# Substitutions in a nanobody designed against a Microbacterium cysteine hydrolase family protein

The target is a cysteine hydrolase family protein from Microbacterium sp. kSW2-24, possibly a single domain of it.

Target sequence: MPLAPLDENVALIVVDLQVATAPRMEQDTLERVVANTNTLAAAFRASGKPVVVATVSGSVPGRTEMTKAHGVSTVPAGGDAPLPSLVTDAADIRIRRAPWSAFAGSDLHDQLSRRGVTQVVVTGVATSIGVESTARDAYALGYSVALPADAVMDFRPDVGAAHLAQIVPLLAEVTTTEELVAALGASGR

Starting binder, a nanobody (VHH) of 121 residues: QVQLQESGGGLVQAGGSLRLSCAASGTTSSILMTGWYRQAPGKEREFVAAIFRSGSTEYADSVKGRFTISRDNAKNTVYLQMNSLKPEDTAVYYCAVATPPGNSPLAEYYWGQGTQVTVSS

Predicted starting complex, target first:
Amino acid sequence: MPLAPLDENVALIVVDLQVATAPRMEQDTLERVVANTNTLAAAFRASGKPVVVATVSGSVPGRTEMTKAHGVSTVPAGGDAPLPSLVTDAADIRIRRAPWSAFAGSDLHDQLSRRGVTQVVVTGVATSIGVESTARDAYALGYSVALPADAVMDFRPDVGAAHLAQIVPLLAEVTTTEELVAALGASGR
Amino acid sequence: QVQLQESGGGLVQAGGSLRLSCAASGTTSSILMTGWYRQAPGKEREFVAAIFRSGSTEYADSVKGRFTISRDNAKNTVYLQMNSLKPEDTAVYYCAVATPPGNSPLAEYYWGQGTQVTVSS
């Protein structure tokens, strides 16, 4: 289905395009995801729409099969920095949090609510983890969600593809970078 | 397990050059990325440069155009060529490698002991 018109108060949320997550990603695809995210962020800023740069930092205390097998995983020093290739701005909303979702353990919902934001666009990594958790939380909080399939990726391509096909349509509109840029131009009038 | 041996640090005057080396041994076939980080006194450790298994590179803005990261796969060694050095480059430089820890989205990191770089005016 074609992308519906964007809400007036739409924000971009960039999830976990950072030093610590990059090594797990296929690098040619990551370059495209970063480039597409930069295109969207520039368009959002030019339209006066908020841009959120979220990175994961620290760890959460829950016991899982992974912590039983490997111990608690945490972000190494300096690893919560956005990738240098990601273009950021001083006016961007900066979120550092430990849980998967950008909304969890942070004031992101408060910041977006005060700005009257009703819709979010989610980009970044990993499709099945930080991206999906953020989209799921946004949906549960009452936001409309749009997700450009060409600006997300997973270190497990088959898992990422399954989420885009089977889960994300329950939470969001699935779109492209090009469609979003076009929609911003139309709505900015 | 992966072991790292750093070398090449030292004292140099501003405008000078140094070349850092990071030799990896052990189970090196799983290395996804080798990088350089630095930590100045009283500051947090910060990213400097990385080279990925694919050959793609990333650089911090503060070093772009002055530092070059490269790799010799035959020797399992990564180099950081540091040119046009400034006093603000003074730090302990750490080599790090990232390896996969199963299904975690975060890589497991192994760190070298660090090598001091001091740039005098």

Residues are numbered sequentially along each chain, not by an antibody scheme. All structures and effects described here are computed predictions of the binding interface, not measurements.

The site centres on a helical stretch of the target from Val19 to Arg24, with Gln27 and several loops nearby. In the starting design, the binder's CDR1 rests on Pro23 and Arg24, while CDR2 reaches Ala22, Pro23, Gln27, Glu31 and Ser85. CDR3 makes backbone hydrogen bonds to Arg24 and extends to Val75, Pro76, Ile129 and Phe155. The framework also contributes, with the binder's Phe47 lying against the target's Val19 and Pro84.

Each round modifies the best design so far, called the incumbent, and is compared with it.

## Round 1: position 32

Phenylalanine in place of the binder's Leu32, in CDR1, is expected to reduce affinity. Leucine packs against the target's Pro23 and Arg24, whereas the variant cannot be placed on the target with confidence. Both side chains are hydrophobic, so the difficulty may be shape: a rigid, flat ring needs different room from a branched aliphatic group. The starting design remains the incumbent.

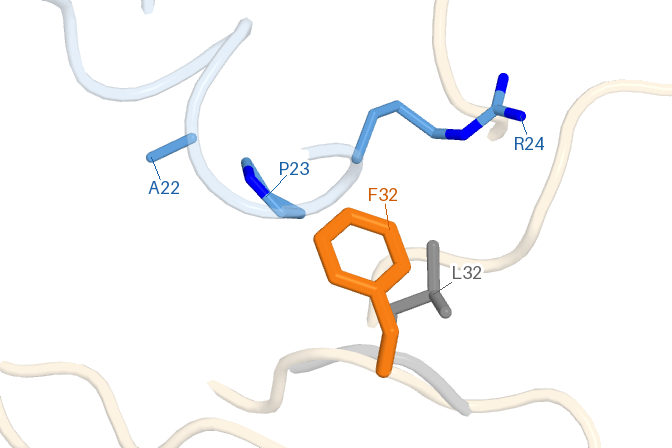
Phenylalanine (orange) in place of Leu32 (gray), with the variant laid onto the earlier design's pose and the target's Ala22, Pro23 and Arg24 in blue. Only one of the repeated predictions is pictured each time, with dashes for its possible hydrogen bonds; the text follows the consensus of the predictions, so the two can differ.

## Round 2: position 52

With proline in place of Phe52, in the binder's CDR2, affinity is expected to fall. The phenyl ring covers the target's Ala22, Pro23 and Gln27, and the proline variant yields no reliable pose. Proline offers much less surface and restricts the backbone, and either change could unsettle this contact. Phe52 stays.

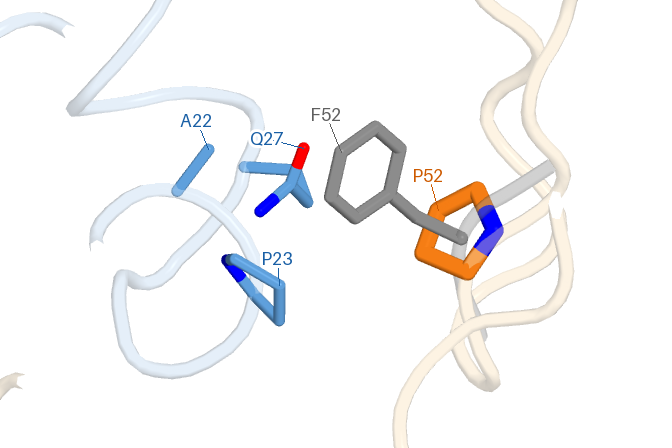
Proline in place of Phe52, shown with the target's Ala22, Pro23 and Gln27.

## Round 3: position 52

Lysine in place of the binder's Phe52 is expected to reduce affinity. Again the prediction settles on no trustworthy arrangement. Lysine has reach and spares the backbone the constraint of proline, but a flexible, charged chain is probably a poor cover for the target's nonpolar Ala22 and Pro23. The incumbent is unchanged.

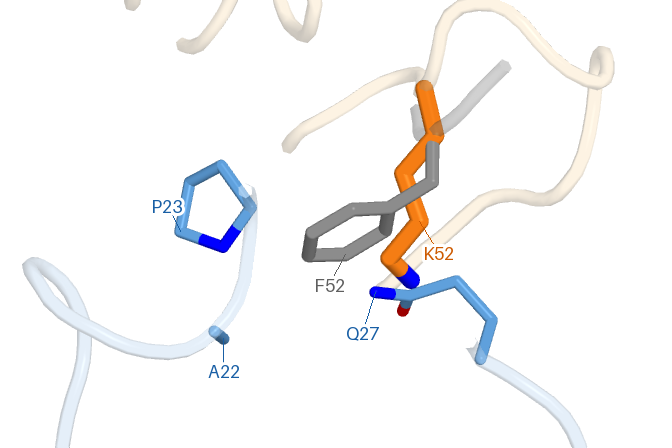
Lysine in place of Phe52, beside the target's Ala22, Pro23 and Gln27.

## Round 4: positions 52 and 107

This round puts arginine in place of the binder's Phe52 and serine in place of its Ala107, and the pair is expected to reduce affinity. The ring on the target's Ala22, Pro23 and Gln27 is removed, and a small CDR3 residue that packs against the target's Arg24 becomes polar. The resulting pose is too uncertain to interpret. Loss of the ring would fit the two preceding rounds, but the serine's share is unknown. Neither substitution is kept.

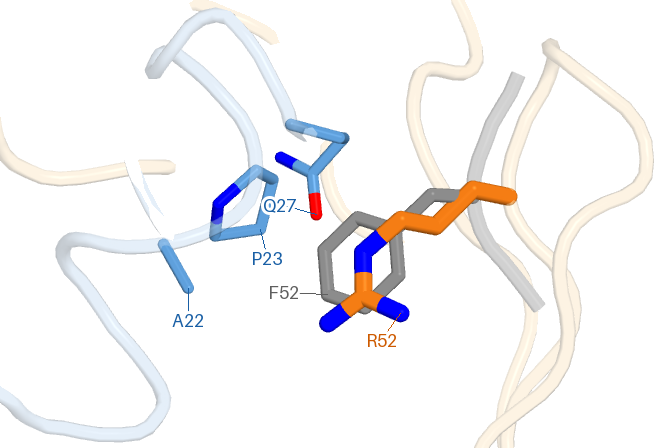
Arginine in place of Phe52, with the target's Ala22, Pro23 and Gln27.

## Round 5: positions 102 and 109

Aspartate in place of Gly102 and proline in place of Tyr109, both in the binder's CDR3, are together expected to lower affinity. In the incumbent, the Gly102 backbone hydrogen-bonds to the target's Arg24, and Tyr109 lies on the target's Pro76. The variant has no dependable pose.

An acidic residue near arginine might seem attractive, but glycine allows backbone angles that aspartate adopts less easily. Proline, meanwhile, removes a ring and stiffens the loop. Either could be responsible, and both are dropped.

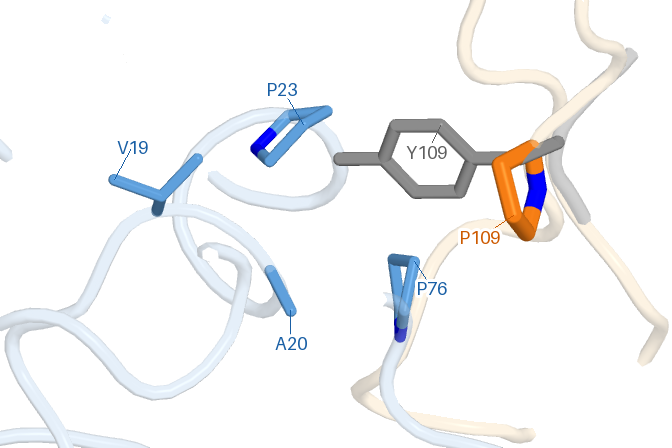
Proline in place of Tyr109, with the target's Val19, Ala20, Pro23 and Pro76.

## Round 6: position 104

Tyrosine in place of Ser104, in the binder's CDR3, is expected to enhance affinity greatly. Serine contributes a backbone hydrogen bond to the target's Arg24. Tyrosine preserves that bond and adds packing against the target's Met66, His70 and Ser73. Elsewhere, the binder's Tyr37 now meets the target's Gly78, and its Leu106 meets Thr21.

The likely explanation is that the ring covers surface that serine is too short to reach, without sacrificing the main-chain bond. Methionine and histidine are both good partners for an aromatic ring. This variant becomes the incumbent.

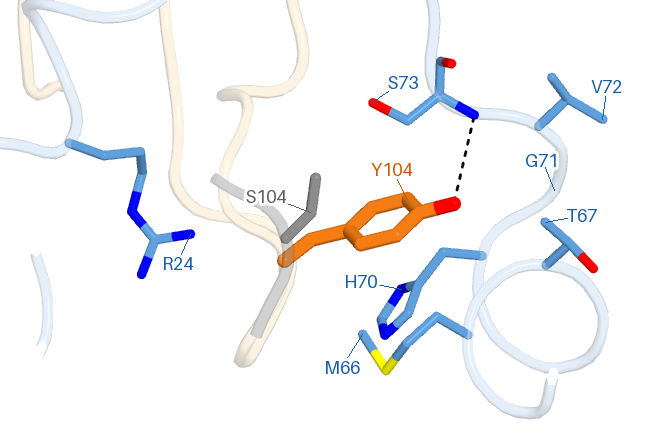
Tyrosine in place of Ser104, among the target's Arg24, Met66, Thr67, His70, Gly71, Val72 and Ser73.

## Round 7: position 33

Affinity is expected to drop with tryptophan in place of Met33, in the binder's CDR1. Both residues pack on the target's Pro23, so the larger side chain finds no new partner in this model. The contacts do not otherwise explain the loss. The incumbent keeps its methionine.

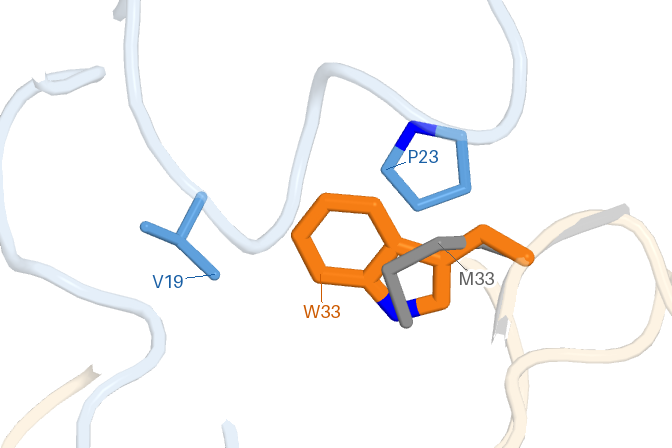
Tryptophan in place of Met33, near the target's Val19 and Pro23.

## Round 8: position 32

Tryptophan in place of the binder's Leu32 is expected to reduce affinity sharply. The leucine's fit against the target's Pro23 and Arg24 gives way to a complex that cannot be modelled with confidence. Taken with the phenylalanine of round 1, this suggests that the space beside the helix accommodates bulky aromatic rings poorly. Leu32 is retained.

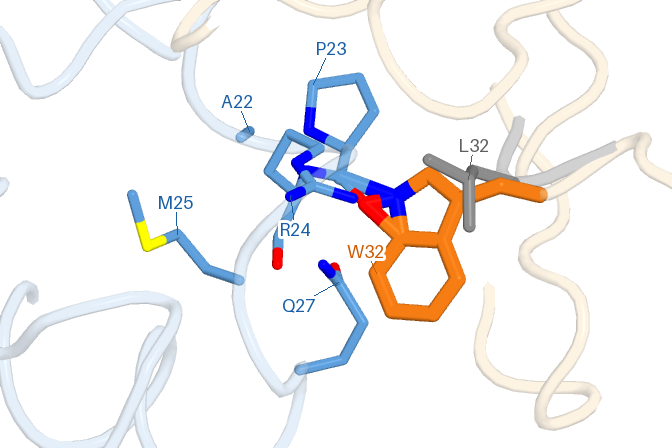
Tryptophan in place of Leu32, with the target's Ala22, Pro23, Arg24, Met25 and Gln27.

## Round 9: position 103

Serine in place of Asn103, in the binder's CDR3, is expected to leave affinity essentially unchanged. Asparagine only grazes the target's Arg24, Met66, Phe155 and Arg156. Serine packs on the target's Ser73, but the binder's neighbouring Tyr104 loses its contact with His70. The gain and loss may offset each other, and the incumbent stands.

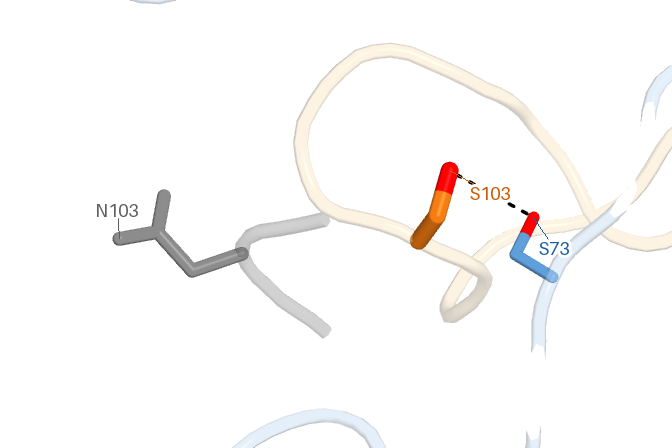
Serine in place of Asn103, with the old binder laid onto the new pose and the target's Ser73 drawn.

## Round 10: position 101

A large gain in affinity is expected from leucine in place of Pro101, in the binder's CDR3. Proline makes only glancing contact with the target's Arg24 and His70, while leucine packs against His70. The binder's Tyr104 also gains a hydrogen bond to the backbone of the target's Thr67, although its Ala107 loses contact with Arg24.

The benefit could come from the new packing, or from releasing proline's constraint so that the loop seats Tyr104 better. Leu101 joins Tyr104 in the new incumbent.

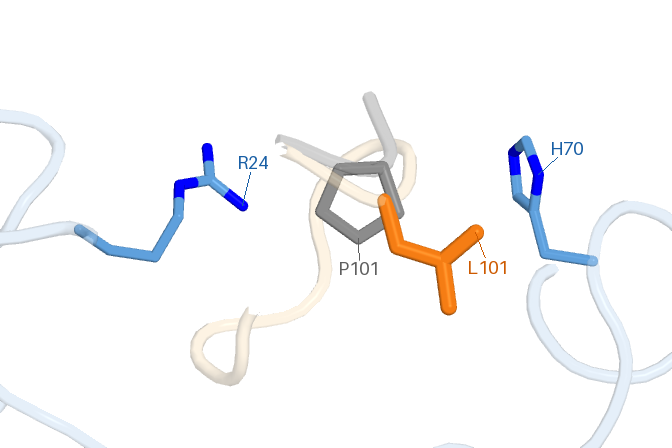
Leucine in place of Pro101, with the target's Arg24 and His70.

## Round 11: positions 106 and 109

Phenylalanine in place of Leu106, combined with isoleucine in place of Tyr109, both in the binder's CDR3, is expected to reduce affinity. Phenylalanine keeps leucine's contacts with the target's Ala20 and Thr21 and also reaches Ser73 and Val75. Isoleucine still packs on the target's Pro76. However, the binder's Tyr104 loses its hydrogen bond to the Thr67 backbone.

Extra contact at one position may therefore come at the cost of a neighbour's fit, though the effects of the two substitutions cannot be separated. Neither is carried forward.

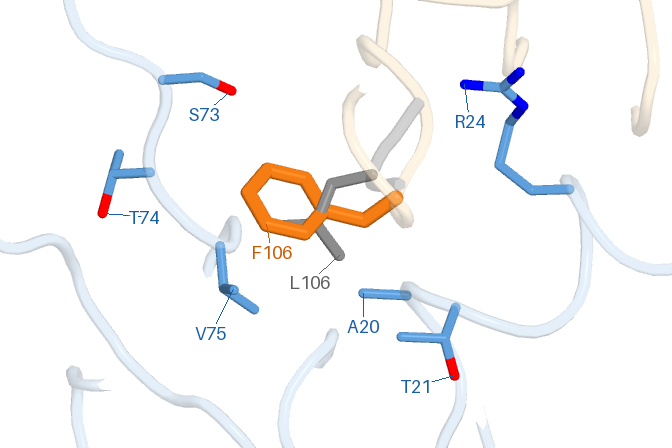
Phenylalanine in place of Leu106, with the target's Ala20, Thr21, Arg24, Ser73, Thr74 and Val75.

## Round 12: positions 33 and 56

Tryptophan in place of the binder's Met33, together with glycine in place of its CDR2 residue Ser56, is expected to enhance affinity. Where methionine touches only the target's Pro23, tryptophan now spans Val19, Ala22 and Pro23, a nonpolar patch suited to a broad ring. Glycine gives up serine's hydrogen bond to the target's Glu31 and merely brushes Gln27.

Nearby contacts shift as well. The binder's Ser54 trades packing on Gln27 for a hydrogen bond to it, while its Phe52 loses contact with the target's Pro23 and its Glu58 with Pro84.

The same tryptophan is unfavorable in round 7, so context appears to matter. Glycine may let CDR2 adjust around the ring, but Leu101 has also arrived since then, and neither substitution can take sole credit. Both enter the incumbent.

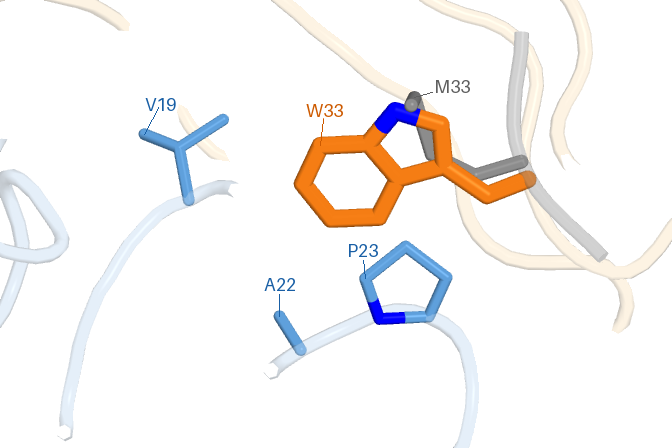
Tryptophan in place of Met33, with the target's Val19, Ala22 and Pro23.

## Round 13: position 54

With arginine in place of Ser54, in the binder's CDR2, expected affinity is about the same. Serine's hydrogen bond to the target's Gln27 is exchanged for a salt bridge with Asp28. The binder's Gly56 picks up a backbone hydrogen bond to Gln27, while its Trp33 loses contact with Val19. A salt bridge competes with hydration of both charges, and any benefit here may be cancelled by the lost packing. Ser54 stays.

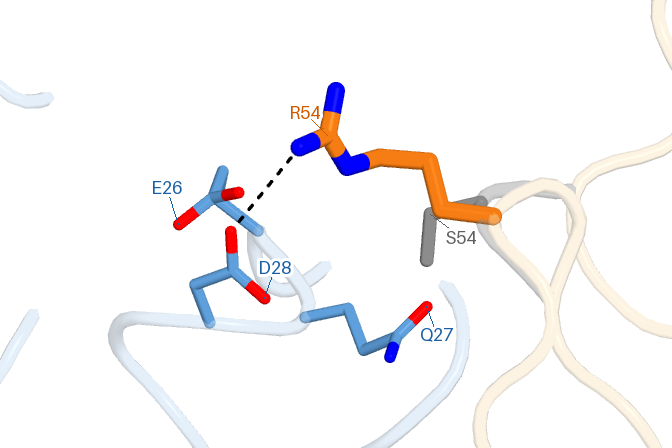
Arginine in place of Ser54, beside the target's Glu26, Gln27 and Asp28.

## Round 14: position 101

Alanine in place of the binder's Leu101 is expected to make little difference to affinity. Leucine's packing on the target's His70 shrinks to faint contact with Arg24, Met66 and His70. Since that packing appears dispensable here, the gain in round 10 may owe more to removing proline than to adding leucine. The incumbent keeps Leu101.

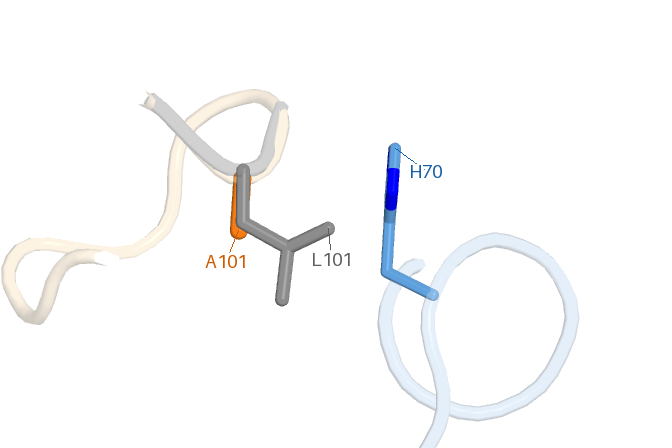
Alanine in place of Leu101, with the target's His70.

## Round 15: positions 59 and 106

Tryptophan in place of Tyr59 in the binder's CDR2, with asparagine in place of Leu106 in its CDR3, is expected to reduce affinity substantially. Either ring at position 59 scarcely reaches the target's Pro84. At position 106, leucine's packing on the target's Ala20, Thr21 and Val75 is replaced by a backbone hydrogen bond to Arg24, contact with Met66 and a hydrogen bond to Ser73. The binder's Asn103 loses Met66, and its Tyr104 loses hydrogen bonds to the backbone of Thr67 and Gly71.

The new polar contacts probably fail to repay the lost hydrophobic packing and the disturbance to Tyr104. This points toward the asparagine, although it is not tested alone. Both substitutions are discarded.

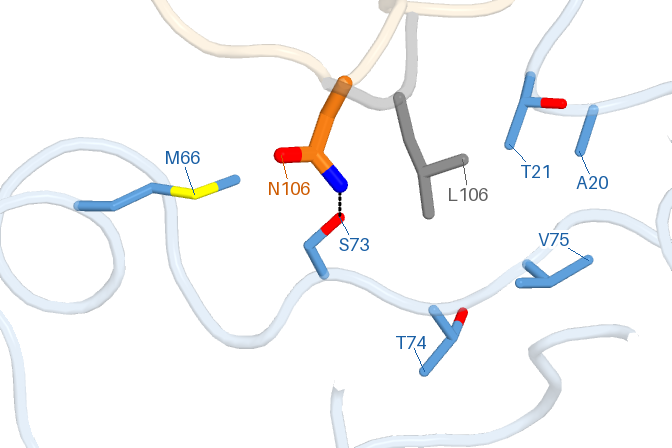
Asparagine in place of Leu106, with the target's Ala20, Thr21, Met66, Ser73, Thr74 and Val75.

## The resulting design

The best design overall comes from round 12 and differs from the start by Trp33, Gly56, Leu101 and Tyr104. Its interface is modelled with confidence, and it is expected to have much higher affinity than the starting nanobody.

Final sequence: QVQLQESGGGLVQAGGSLRLSCAASGTTSSILWTGWYRQAPGKEREFVAAIFRSGGTEYADSVKGRFTISRDNAKNTVYLQMNSLKPEDTAVYYCAVATPLGNYPLAEYYWGQGTQVTVSS

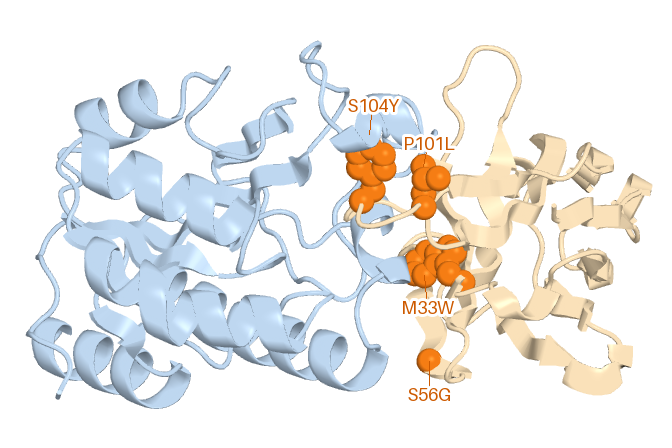
The whole final complex, with the target in pale blue, the binder in pale orange and the side chains that differ from the start as orange spheres.

## What this target wants from a binder

The predictions favor a fitted hydrophobic cover over the target's helix from Val19 to Arg24. In the binder, that means leucine at 32, phenylalanine at 52 and leucine at 106. Tryptophan at 33 is favored only in the design that also carries Gly56 and Leu101.

In CDR3, they favor backbone hydrogen bonds from positions 102 and 104 to the target's Arg24, and a tyrosine at 104 that packs on Met66 and Ser73 and bonds to the backbone of Thr67 and Gly71. Leucine or alanine serves at 101, and the alternatives tried at 54 and 103 make little difference. Around this core, the binder's Phe47, Glu58, Pro105 and Tyr109 meet the target's Pro84, Ser85, Phe155 and Pro76 respectively, though none is tested on its own.

The predictions disfavor aromatic rings at 32, proline or a positive charge at 52, and proline at 101. They also disfavor the paired changes tried at 102 and 109 and those involving 106, where new contacts coincide with lost hydrogen bonds from Tyr104.